# A Nanobody at the Loops of a Cupin Domain

An isoleucine on a loop of the target, a cupin type-2 domain-containing protein from Bacteroidota, draws five side chains of the starting nanobody around itself. Every structure described here is a model, and every effect on binding is a computed judgment of the modelled interface, not a measurement.

Target: MENKPLDNVFDAPGWDKIKEYYETLIEKPGFRIEKIMSSGHTSPAEGWYDQNENETVILLKGHAVIEFEKDRRVEMKTGDVLTIYAHELHKVVFTSVDPECVWVAVFWN

Starting nanobody: QVQLVESGGGSVQAGGSLRLSCAASGYTISTYLVAWFRQAPGKGDERVAVITPRGVDTNYADSVKGRFTISQDNAKNTVYLQMNSLKPEDTALYYCASYIELKRGEGEVNWGQGTQVTVSS

Backbone model:
């Protein structure tokens, strides 16, 4: 008997919700897919994310605000997709608590 | 030296009220995400309330909505949990934690030691 295991992006058993939840769904040379869950978590007030990969992020639940340089803010609602290119400075300034945010991020080159 | 210390626990009759305090020293708690958790005997931990940095947003577990209120007093570097209409099921060790992200996926957590709340029928 061979069962194909299923995961659900909305499940996070054992998540204590003090830190963001991170799970790598697949990782290969040149790309990876991560599931992320946030509930009020934000980036540090100082500093920016600056990453070598392009990132396409899909917000599956909740709402959030991402800030880019020069006070440019992007509000994301459930279903929104945003691509952040390599070295594009950004940070997360808001994530909803109820409902929590569920993200799928694809990092690619 | 960073510390997070709870106080205000005790025994109360069902229907009563208590206010818990979570006092921070060595850092500015208002820039952190702060949550109250409880652990009842034989059960797992439950996040009952959360307040986001600078008090922008608050949220509660369904089991306590309408009865518990989280708040902060920045002058006292303290986060409170006001617990009203207490039930025997609220009996637990209550503790607070603070969290701040240092880099993507990693952060600093400070935990308190806990304060016991006992609710009698």
């Amino acid at each position: 008997m061979e069962n194909k295991p299923l995961d659900n992006v909305f499940d996070a058993p054992g998540w204590d919700k003090i830190k963001e939840y991170y799970e790598t769904l697949i990782e290969k040379p040149g790309f990876r897919i991560e599931k992320i869950m946030s509930s009020g978590h934000t980036s540090p007030a100082e500093g920016w994310y600056d990453q070598n990969e392009n990132e396409t992020v899909i917000l599956l639940k909740g709402h959030a605000v991402i800030e880019f340089e020069k006070d440019r803010r992007v509000e994301m609602k459930t279903g929104d997709v945003l691509t952040i290119y390599a070295h594009e400075l950004h940070k997360v300034v808001f994530t909803s608590v109820d409902p929590e945010c569920v993200w799928v991020a694809v990092f690619w080159n | 030296q960073v510390q997070l210390v709870e106080s205000g626990g005790g025994s109360v009759q069902a229907g009563g009220s208590l206010r818990l305090s979570c006092a921070a020293s060595g850092y500015t708690i208002s820039t952190y995400l702060v949550a109250w958790f409880r652990q009842a005997p034989g059960k797992g931990d439950e996040r009952v309330a959360v307040i986001t940095p600078r008090g922008v947003d608050t949220n509660y577990a369904d089991s306590v909505k309408g009865r518990f209120t989280i708040s902060q007093d920045n002058a006292k570097n303290t986060v409170y949990l006001q617990m009203n209409s207490l039930k025997p099921e609220d009996t637990a060790l209550y503790y607070c934690a603070s969290y701040i992200e240092l880099k993507r996926g990693e952060g600093e957590v400070n935990w308190g030691q806990g304060t016991q709340v006992t609710v009698s029928s």

Residues are numbered sequentially along each chain, without an antibody numbering scheme. The isoleucine is target Ile18, and its partners are the nanobody's Phe37, Ala97, Tyr99, Val109 and Trp111. Each mutant is made from the current lead, initially the starting design, and compared with it. All mutations are in the nanobody.

## 1. Asp57→Gln

Asp57→Gln, in CDR2, is predicted to be beneficial. The aspartate only grazes target Phe94. Glutamine packs against target Phe94, Ser96 and Val97 and hydrogen-bonds to the backbone of Thr95 and Val97, probably because it is longer and its amide can both donate and accept. Elsewhere, nanobody Arg104 loses a salt bridge to target Glu34 but also moves clear of the like-charged Arg32. This mutant becomes the current lead.

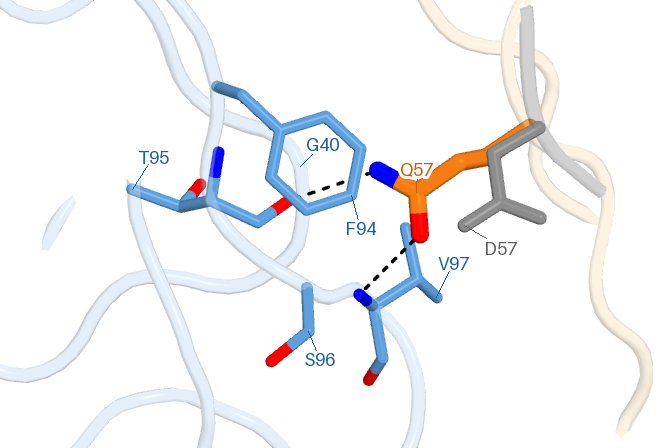
Asp57→Gln near target Phe94, Thr95, Ser96 and Val97, with the old side chain gray, the new one orange and target residues blue. These views use one predicted model apiece and draw its polar contacts as dashes; the description keeps to bonds found in a majority of the models.

## 2. Leu102→Lys

Leu102→Lys, in CDR3, is predicted to be neutral. Either side chain merely brushes target Pro44, so little packing is given up and the new charge finds no partner. The current lead keeps leucine.

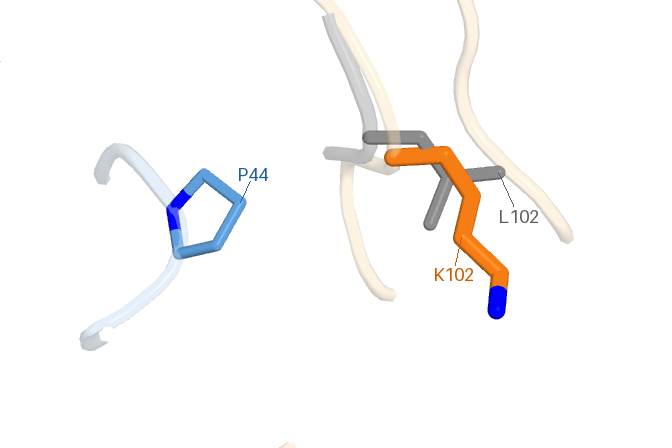
Leu102→Lys beside target Pro44.

## 3. Leu33→Pro

Leu33→Pro, in CDR1, is expected to reduce affinity. Leucine packs against target Gly40 and His41, whereas proline hardly reaches Gly40. Nanobody Arg47 also loses its hydrogen bond to the target's Lys17 backbone, and nanobody Ala97 and Arg104 slip off target Ile18 and Phe107, respectively. Proline's short reach and constrained backbone may unsettle the whole fit. Leucine stays.

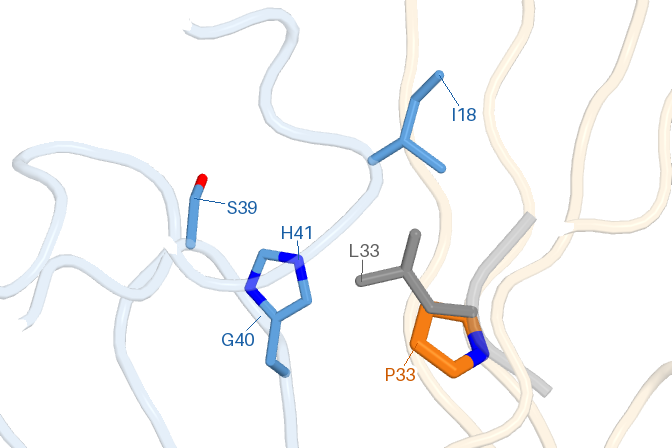
Leu33→Pro with target Ile18, Ser39, Gly40 and His41.

## 4. Glu101→Pro

The Glu101→Pro mutant, altered in CDR3, is predicted to bind more tightly. Glutamate hydrogen-bonds to target Tyr49 but lies near the like-charged Glu20. Proline gives up that bond, removes the repulsion and packs on target Ser43 and Pro44. Its ring may also steady the loop: nanobody Gly107 gains a backbone hydrogen bond to target Lys19, although nanobody Arg47 loses its bond to target Ser39. The current lead now carries Gln57 and Pro101.

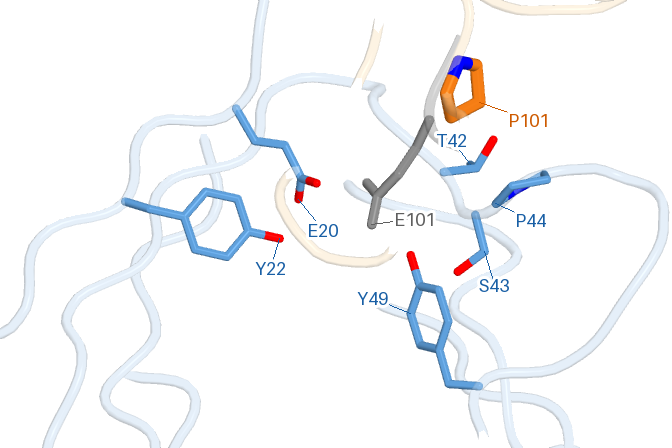
Glu101→Pro among target Glu20, Ser43, Pro44 and Tyr49.

## 5. Thr52→Ser

Thr52→Ser, in CDR2, is predicted to be harmless. Threonine packs on target Gly40, while serine, a methyl group smaller, only skims target Gly40 and Val97. That packing appears to count for little, and with nothing gained, threonine is retained.

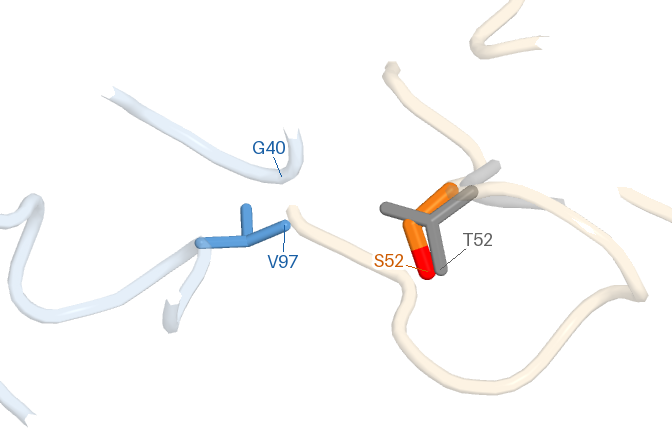
Thr52→Ser near target Gly40 and Val97.

## 6. Leu102→Val

Leu102→Val is expected to leave affinity essentially unchanged. Valine, like leucine, makes only glancing contact with target Pro44, as suits a position at the rim of the interface. Nanobody Arg47 regains its hydrogen bond to target Ser39, to no evident benefit. The current lead stands.

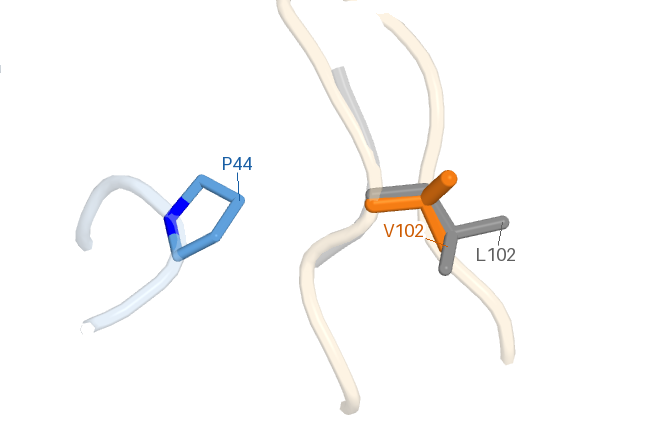
Leu102→Val next to target Pro44.

## 7. Pro101→Leu

Pro101→Leu is predicted to diminish binding. Leucine trades proline's contacts with target Ser43 and Pro44 for packing on Glu20, Thr42 and Val92, plus a backbone-to-backbone hydrogen bond with Thr42. Nanobody Ile100 takes over the vacated contacts, while Gly107 loses its bond to target Lys19 and Arg104 leaves target Phe107. CDR3 seems to settle into a less favorable position despite the new contacts, so proline remains.

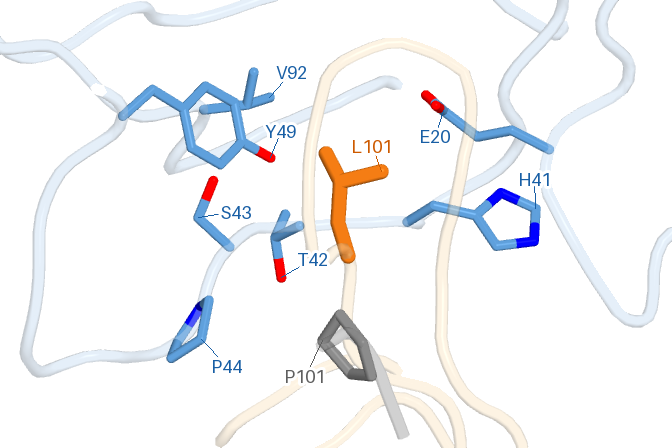
Pro101→Leu with target Glu20, Thr42, Ser43, Pro44 and Val92.

## 8. Gln57→Asp

The reversion Gln57→Asp is predicted to be deleterious. Aspartate just touches target Val97, forfeiting glutamine's packing and both hydrogen bonds to the target backbone. Nanobody Thr52 also comes off target Gly40. Glutamine's advantage thus holds with Pro101 present, and it is kept.

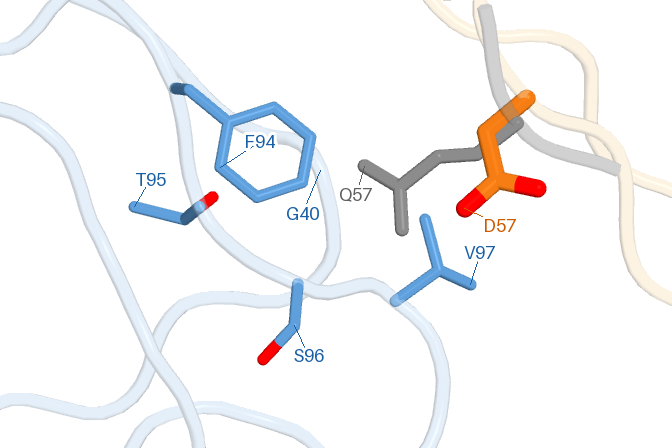
Gln57→Asp beside target Phe94, Thr95, Ser96 and Val97.

## 9. Pro53→Ile

With Pro53→Ile, in CDR2, the nanobody is predicted to bind more weakly. Neither residue does much directly: proline grazes target Gly40, and isoleucine grazes target Thr42. Nanobody Val56 and Pro101 gain packing on target Phe94 and Thr42, respectively, but the bond from nanobody Gly107 to target Lys19 disappears. The local contacts do not explain the result, though proline may help shape CDR2. The mutation is dropped.

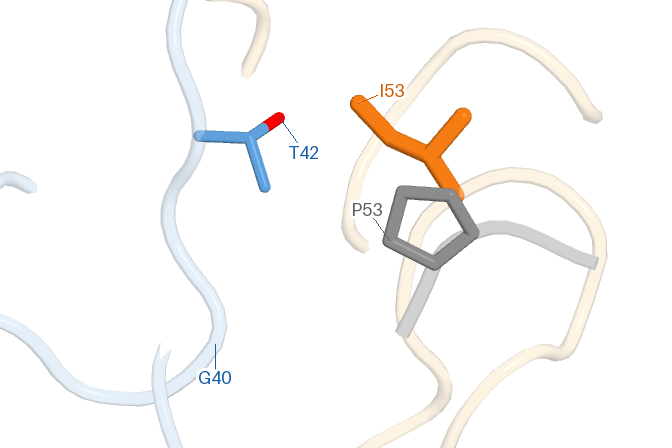
Pro53→Ile near target Gly40 and Thr42.

## 10. Gln57→Ala

Gln57→Ala is predicted to be harmful. A lone methyl group scarcely reaches target Val97 and cannot replace the hydrogen bonds or the packing on target Phe94 and Ser96. Since alanine is uncharged, simply removing aspartate's charge is unlikely to account for glutamine's advantage. The current lead is unchanged.

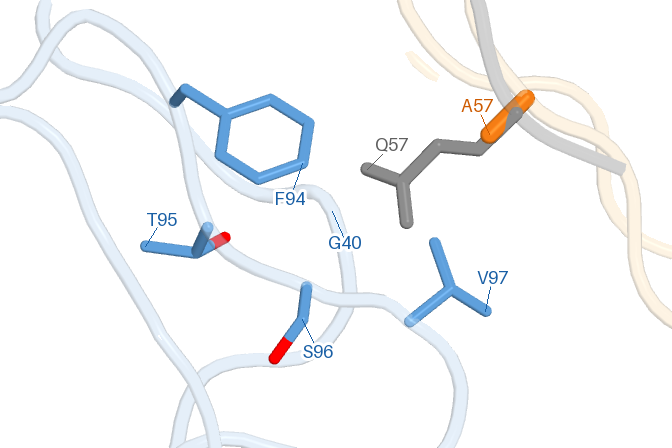
Gln57→Ala facing target Phe94, Thr95, Ser96 and Val97.

## 11. Ala97→Val

For Ala97→Val, at the base of CDR3, the predicted effect is neutral. Both residues pack on target Ile18, but with valine present, nanobody Tyr99 no longer does. The extra bulk appears to redistribute contact within an already well-filled cluster. Alanine is retained.

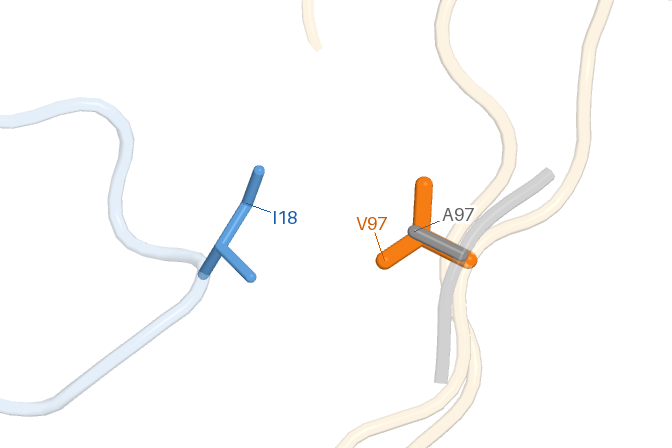
Ala97→Val against target Ile18.

## 12. Gln57→Phe

Gln57→Phe is expected to reduce affinity sharply. The ring packs on target Phe94 but abandons Ser96 and Val97, and it has no polar group to offer the target backbone. Nanobody Thr52 also loses its packing on target Gly40. An aromatic contact appears a poor substitute for the amide, and glutamine stays.

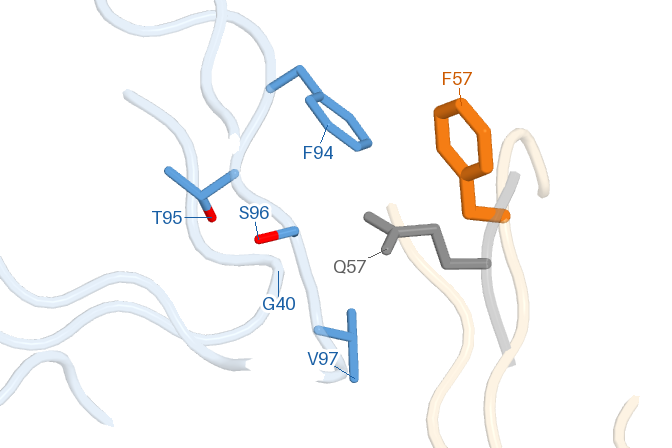
Gln57→Phe alongside target Phe94, Thr95, Ser96 and Val97.

## 13. Leu102→Lys

Leu102→Lys, now made next to Pro101, is predicted to boost binding. Lysine lightly touches target Tyr49 as well as Pro44, while nanobody Arg104 loses packing on Tyr49 and a salt bridge to target Glu55. These contacts do not explain the gain. The same mutation was predicted to be neutral beside Glu101, so its effect may depend on its neighbor. Lys102 joins Gln57 and Pro101 in the current lead.

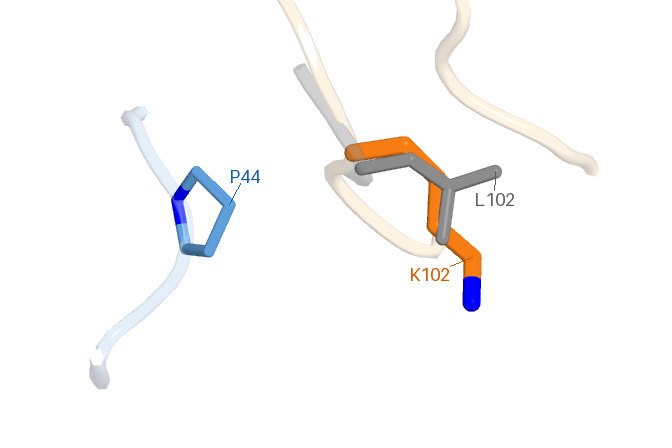
Leu102→Lys at target Pro44.

## 14. Gln57→His

A Gln57→His mutant is predicted to bind more weakly. Histidine keeps the packing on target Phe94 but loses Ser96, Val97 and both backbone hydrogen bonds. Although polar, its rigid ring apparently cannot place a donor and an acceptor where glutamine's flexible chain does. The mutation is not carried forward.

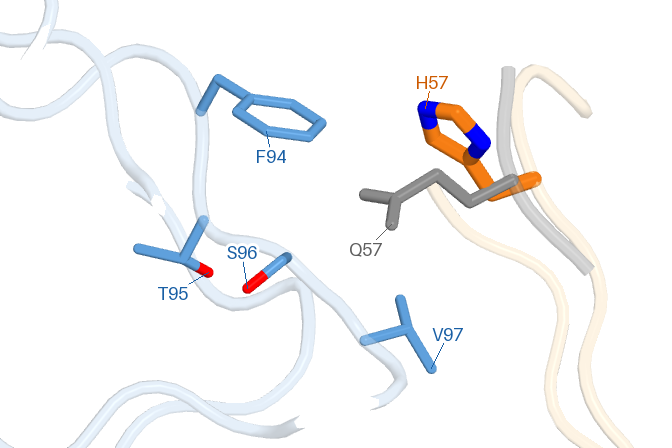
Gln57→His near target Phe94, Thr95, Ser96 and Val97.

## 15. Pro101→Trp

Pro101→Trp is predicted to be strongly deleterious. The indole packs on target Pro44 and Tyr49 but gives up Ser43. Nanobody Gly107 loses its bond to target Lys19, and a new hydrogen bond from nanobody Asn59 to target Asp98 does not compensate. The large ring may be hard to accommodate without disturbing CDR3. Proline is kept.

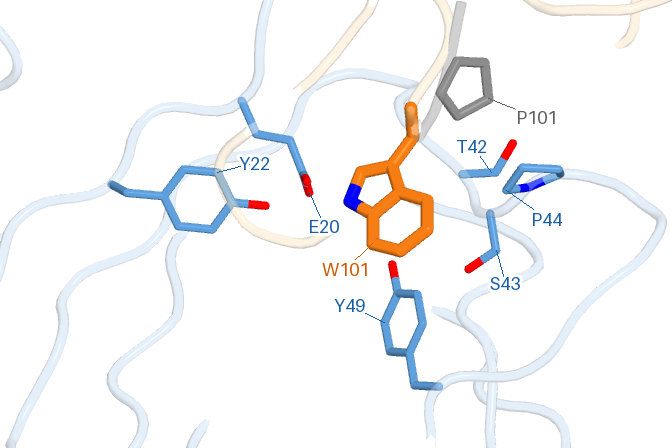
Pro101→Trp among target Thr42, Ser43, Pro44 and Tyr49.

## 16. Pro101→Phe

Pro101→Phe is predicted to diminish binding greatly. Yet phenylalanine keeps proline's partners, target Ser43 and Pro44, and adds Thr42 and Tyr49. Nanobody Arg104 even gains a salt bridge to target Glu55 and moves away from Arg32. The contacts do not account for the loss, but a need for proline's compact, rigid ring would fit every variant tried here. The current lead stands.

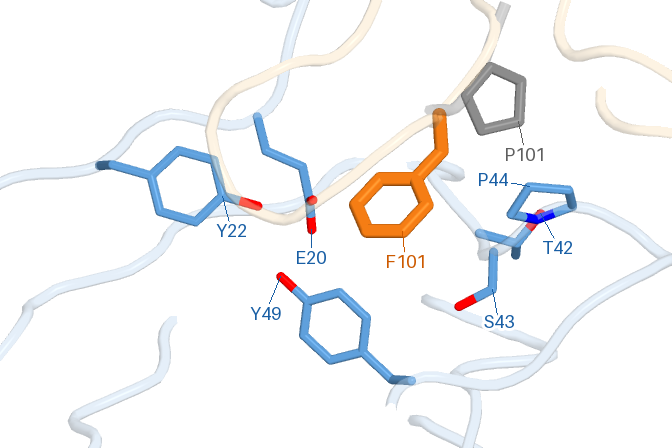
Pro101→Phe with target Thr42, Ser43, Pro44 and Tyr49.

## What the target asks of a binder

The best design carries Asp57→Gln + Glu101→Pro + Leu102→Lys. It is predicted to bind far more tightly than the starting nanobody, and its interface is modelled with confidence.

Final nanobody: QVQLVESGGGSVQAGGSLRLSCAASGYTISTYLVAWFRQAPGKGDERVAVITPRGVQTNYADSVKGRFTISQDNAKNTVYLQMNSLKPEDTALYYCASYIPKKRGEGEVNWGQGTQVTVSS

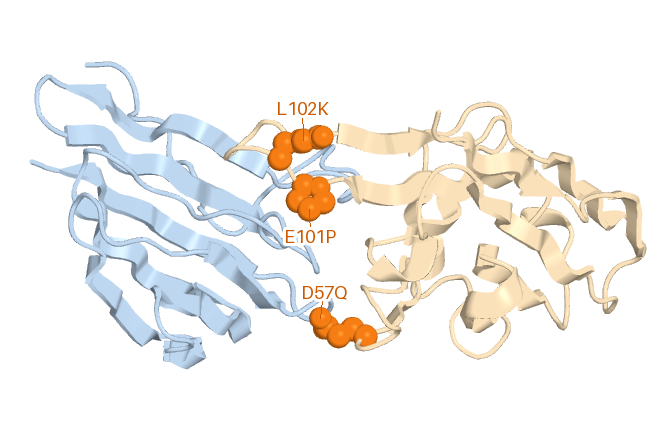
The final complex, with the target pale blue, the nanobody pale orange and the side chains that differ from the start as orange spheres.

The predictions favor keeping a hydrophobic cluster around target Ile18, formed by nanobody Phe37, Ala97, Tyr99, Val109 and Trp111. Nanobody Arg47 hydrogen-bonds to target Lys17 and Ser39, and Arg104 packs on target Tyr22 and Phe107 while pairing with Glu34. The backbones of nanobody Gly105 and Gly107 bond to target Tyr22 and Lys19. Of these nanobody positions only 97 was varied, so their roles are inferred from the models.

The clearest predicted preferences are at nanobody positions 57 and 101. Position 57 favors glutamine, whose amide reaches the backbone of target Thr95 and Val97, over both shorter side chains and rings. Position 101 favors compact, uncharged proline against target Ser43 and Pro44. With that proline in place, lysine is preferred at nanobody position 102, for reasons that remain unclear. The predictions argue against replacing nanobody Leu33 with proline or Pro53 with isoleucine, against acidic or bulky residues at 101, and above all against phenylalanine at 57 and phenylalanine or tryptophan at 101.